# Side-chain changes in a minibinder against a Rickettsia mechanosensitive channel protein

The binder covered a surface of exposed strand edges, loops and a short helix on a mechanosensitive ion channel family protein from Rickettsia. All structures and effects described here were computed, not measured.

Target sequence: MRIGEVEGTVEKITISVVTIRNFDQSISTIPTSSVLSSNVINYKGVDETGARRVKREFNINMATINFCDSTILTNLKKSPYLSKDVINKITLDKDEKDLTNIKIFKLYVQEYLKNNPAIYTEGFTFLVRQLQPTVNGLPIEIYIFVKETSLIGYEKVQADIFEHIISVLPEFKLKIF

Starting binder, 70 residues: SPDRRLRLRRPREPDGTVMITLTSGDHSAYVEIDDGQVRFFDNDQNQVALPGLSPEEAFLETVRRLEALN

The binder's first strand paired with the target between I3 and V10, its helix lay against target I13, I15 and L36, and a loop ran alongside target Q130. Each variant was built on the baseline, the best design up to that point.

## R5Y, R7Q, R39F and F59W

With R5Y, R7Q, R39F and F59W included, the binder was predicted to fall far short of the baseline. Binder R7 had formed a salt bridge with target E7, and F59 had rested against target I13, T32 and L36. Tryptophan may have crowded that patch, but the variant could not be placed reliably, leaving the cause unresolved.

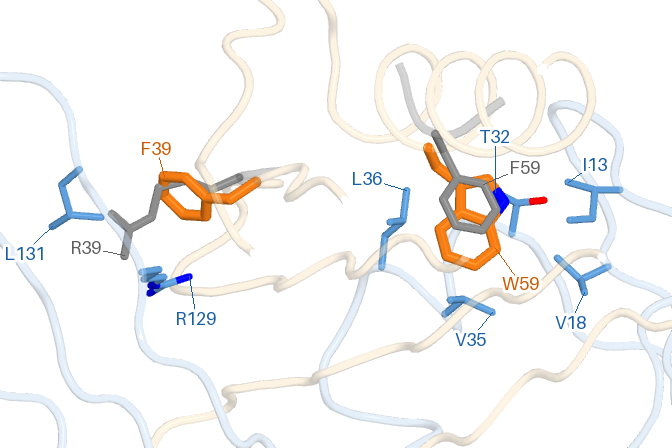
F59W and R39F near target I13, L36 and R129, with old side chains gray, new ones orange and target residues blue. These views use one predicted model apiece and draw its polar contacts as dashes; the text goes by what most predictions agree on, which may be fewer bonds.

## R7Q, E32A, I33L and F41N

Judged against the baseline, the R7Q, E32A, I33L and F41N variant had a looser predicted hold. The changes removed the charges that paired with target E7 and R129, along with a ring that lay against target R129 and L131. These losses were plausible causes, although the new binding position was too uncertain to show replacement contacts.

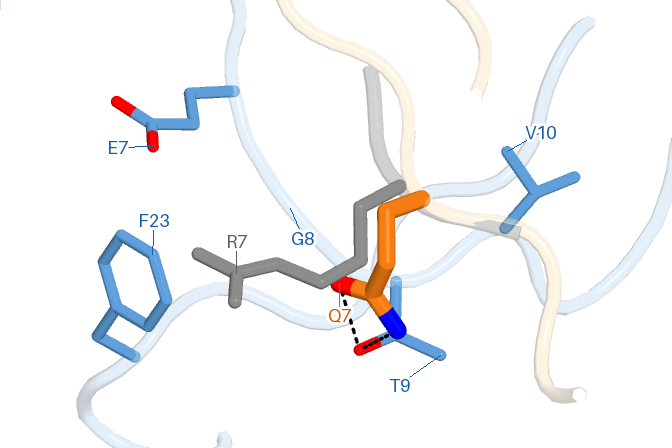
R7Q beside target E7, G8 and T9.

## P11V and P55K

Introducing P11V and P55K raised the predicted affinity, and this variant became the baseline. Both prolines had only grazed the target, whereas V11 packed against target R2 and binder K55 against target L36. Binder R10 gained a backbone hydrogen bond to target E5, and E13 a salt bridge to target R2. Valine suits a strand better than proline and may have improved the pairing, though neither change was tested alone.

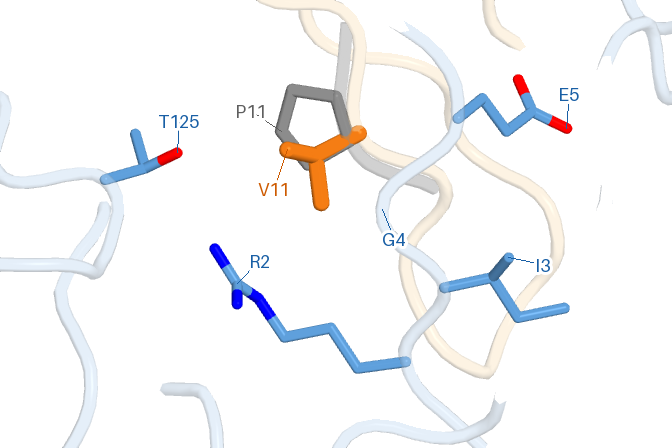
P11V near target R2, I3 and E5.

## R10V and L60I

R10V with L60I gave what was probably a weaker binder, according to the prediction. Binder R10 had bridged to target E5 and hydrogen-bonded to the backbone of target V35, S37 and N39. Valine, short and nonpolar, kept only the backbone pairing with target V6. Since I60 retained the leucine's partners, losing the arginine was the likelier cause.

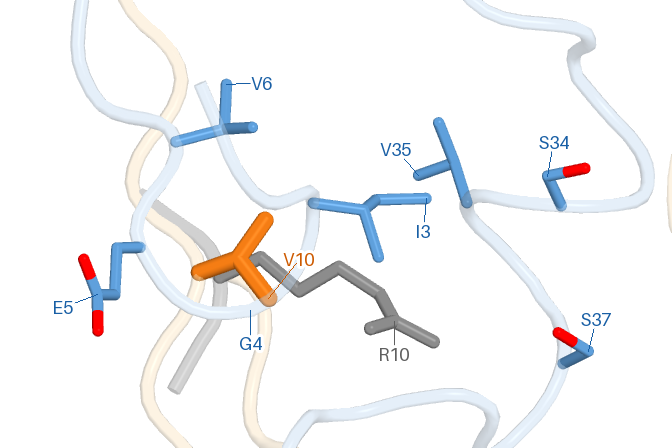
R10V near target E5, V6, V35 and S37.

## V48A and L60R

Carrying V48A and L60R, the binder was expected to underperform the baseline. Binder position 48 hardly reached target Q132 with either side chain. R60 still met target T14 and I15 but lost I13, suggesting that a charged side chain fitted this largely nonpolar patch less well than leucine.

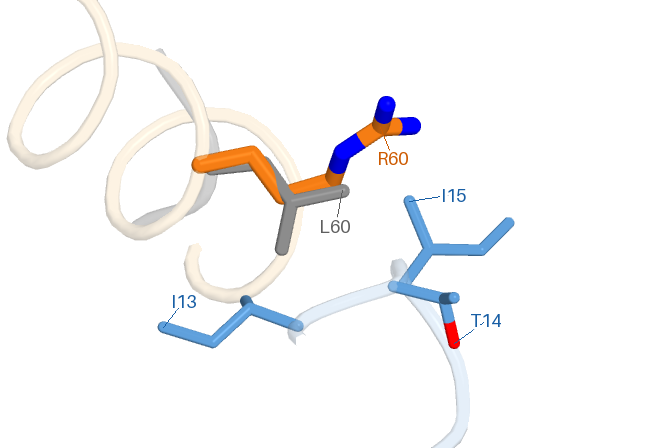
L60R beside target I13, T14 and I15.

## R5M and Q47E

The R5M and Q47E variant had a firmer modelled hold than the baseline and replaced it. M5 lay against target T9 as the arginine had, and E47 preserved the glutamine's contacts with target Q130, L131 and Q132. Binder Q45 gained a hydrogen bond to target Q110, but the edited positions offered no clear explanation.

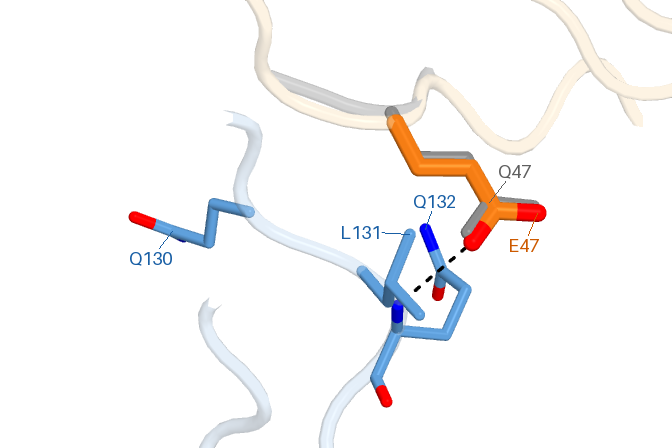
Q47E alongside target Q130, L131 and Q132.

## E47I and E57G

Introducing E47I and E57G sharply lowered the predicted affinity. I47 kept the backbone pairing with target Q130 but lost the hydrogen bonds to target Q132. G57 gave up most of the contact with target I15, and glycine also tends to destabilize helices. Either change could have contributed.

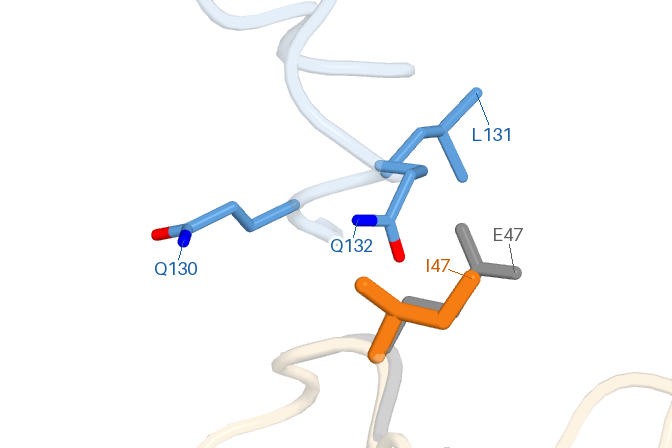
E47I alongside target Q130, L131 and Q132.

## M5R, R7H, G16D and F59L

M5R, R7H, G16D and F59L together gave a better predicted binder, which became the baseline. Binder R7 had by then lost its salt bridge, whereas H7 hydrogen-bonded to target E7 and packed against E7 and G8. The smaller L59 kept target I13 and L36 while releasing T32. The restored R5 still met target T9, and D16 made no lasting contact. Histidine supplied the clearest new interaction, but its share of the gain was not isolated.

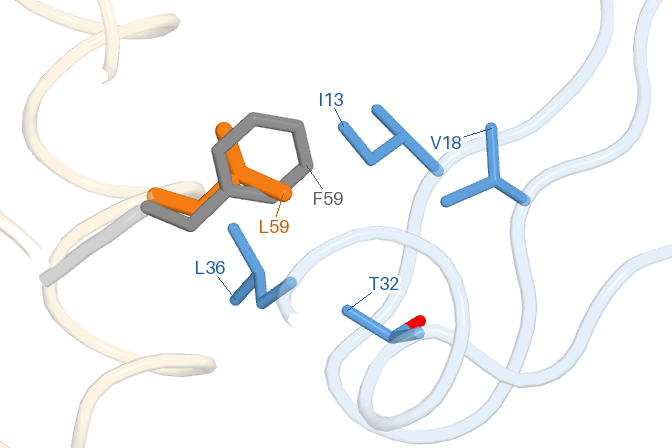
F59L near target I13, T32 and L36.

## R9H and F41Y

With R9H and F41Y present, the binder was predicted to trail the baseline badly. H9 still touched target E7 but lost the arginine's salt bridge to it and the hydrogen bond to the backbone of target G123. Y41 kept its packing and added a hydrogen bond to target R129. Arginine's reach and charge therefore seemed valuable at position 9, despite the like charge of target R2 nearby.

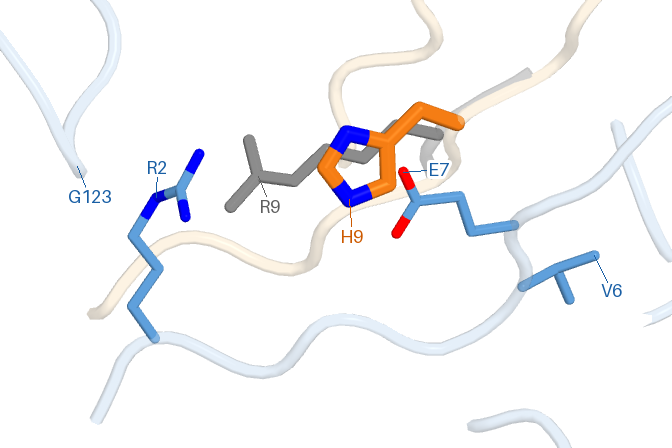
R9H near target R2, E7 and G123.

## Q45R and K55F

Against the baseline, the Q45R and K55F variant's computed hold was much looser. Binder Q45 had hydrogen-bonded to target Q110 and the backbone of V128. Arginine lost both bonds and put a positive charge beside target R129. F55 spread over target S33, V35 and L36, but this broader packing evidently did not compensate.

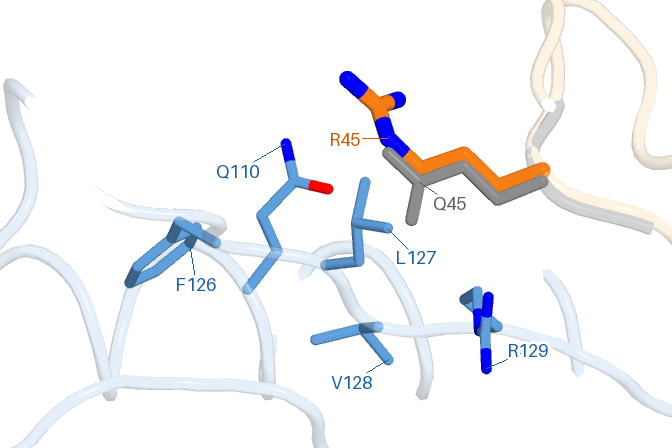
Q45R near target Q110, V128 and R129.

## H7T, E13W, L60E and V63T

Introducing H7T, E13W, L60E and V63T greatly reduced the predicted affinity. T7 lost the hydrogen bond to target E7. W13 packed against target M1, R2 and F145 but gave up the salt bridge to R2 and the hydrogen bond to T125. E60 scarcely met the patch around target I13, and position 63 remained marginal. With several losses at once, no single cause could be assigned.

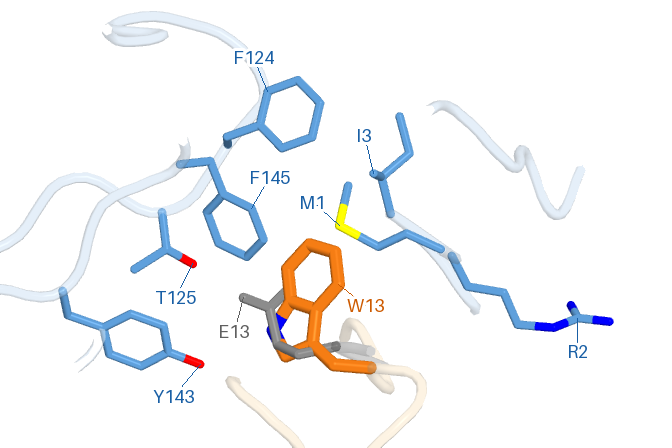
E13W near target R2, T125, Y143 and F145.

## D15V and E57A

D15V with E57A was predicted to give a much poorer binder. Valine could not replace the salt bridge from binder D15 to target R53. E57 had only brushed target I15 in this baseline, so the lost charge pair was the more evident explanation, although both replacements of E57 had appeared in weaker designs.

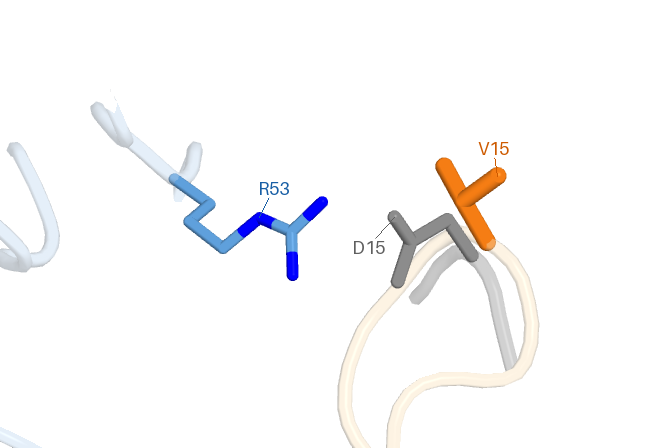
D15V beside target R53.

## R5W, H7L, I20Y and Q45W

As long as it carried R5W, H7L, I20Y and Q45W, the binder was expected to perform far below the baseline. W5 still met target T9, and Y20 added a hydrogen bond to the backbone of target V35. However, L7 lost target E7, and W45 lost the hydrogen bonds to target Q110, V128 and Q130. Bulk was apparently a poor substitute for these polar contacts.

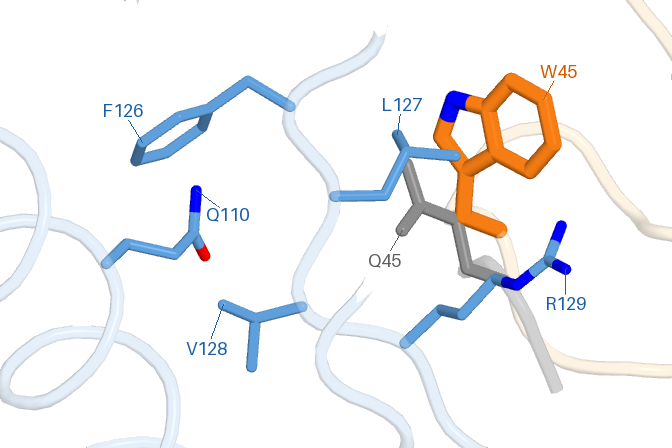
Q45W near target Q110, L127, V128 and R129.

## Q45R and K55H

The Q45R and K55H variant's predicted hold was far looser than the baseline's. R45 again lost the bonds to target Q110 and V128, while H55 made little contact with target L36. A large drop with two different residues at binder position 55 pointed toward the shared Q45R, without isolating it.

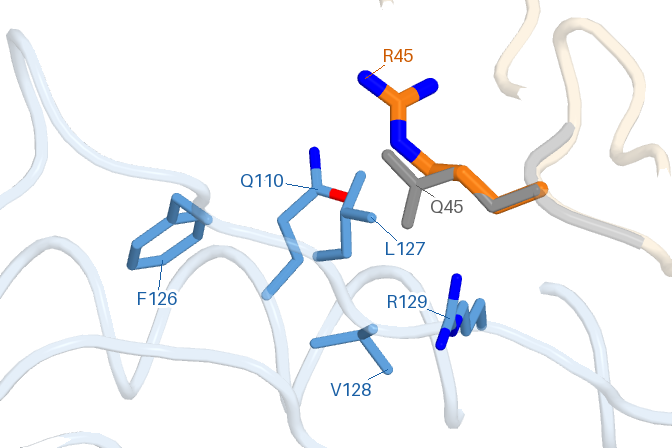
Q45R near target Q110, L127 and V128.

## I33L, E47D, V48S and V63A

Introducing I33L, E47D, V48S and V63A cut the predicted affinity steeply. The shorter D47 still hydrogen-bonded to target Q130 and Q132 but no longer packed against L131. L33 stayed on target L36 and exchanged S38 for S37, while binder positions 48 and 63 had little contact to lose. Side-chain length at position 47 may have mattered, among other effects.

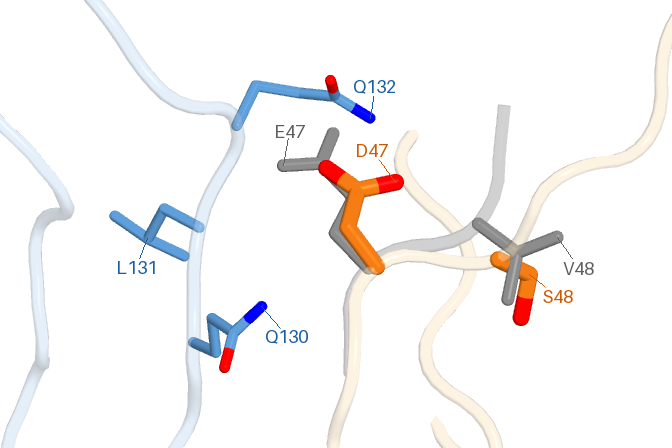
E47D and V48S near target Q130, L131 and Q132.

## The resulting design

The best design overall carried P11V, P55K, Q47E, R7H, G16D and F59L, with position 5 returned to arginine. It was predicted to bind far better than the starting design, with a confidently modelled interface.

Final binder: SPDRRLHLRRVREPDDTVMITLTSGDHSAYVEIDDGQVRFFDNDQNEVALPGLSKEEALLETVRRLEALN

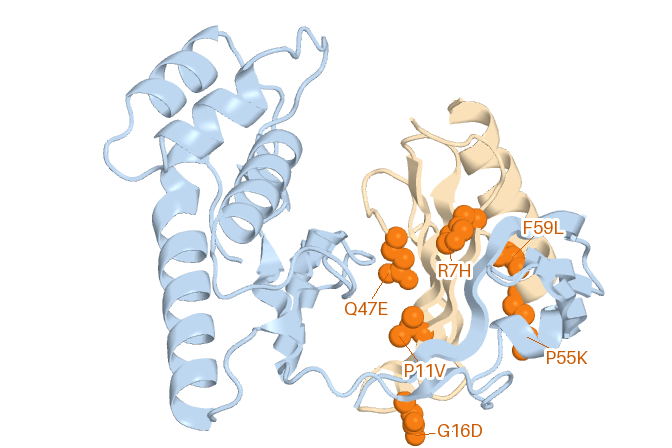
The whole final complex, with the target pale blue, the binder pale orange and side chains that differ from the start as orange spheres.

## What the predictions favored

Because changes always came in groups, these preferences were inferences. The predictions favored a binder strand paired with the target edge from I3 to V10, with valine rather than proline at binder position 11. Polar side chains carried this region: binder H7 and R9 for target E7, R10 and R12 for target E5 and the backbone around N39, E13 for target R2, and D15 for target R53.

Along target V128 to Q132, they favored backbone pairing, supported by glutamine at binder position 45 and glutamate at 47. On the binder helix, leucines at 59 and 60 suited the patch formed by target I13, I15 and L36, with lysine at 55 alongside.

The changes to avoid were those that traded salt bridges or hydrogen bonds for nonpolar bulk, shortened the arginines at binder positions 9 and 10, replaced Q45 with a larger residue, or put a charge at position 60.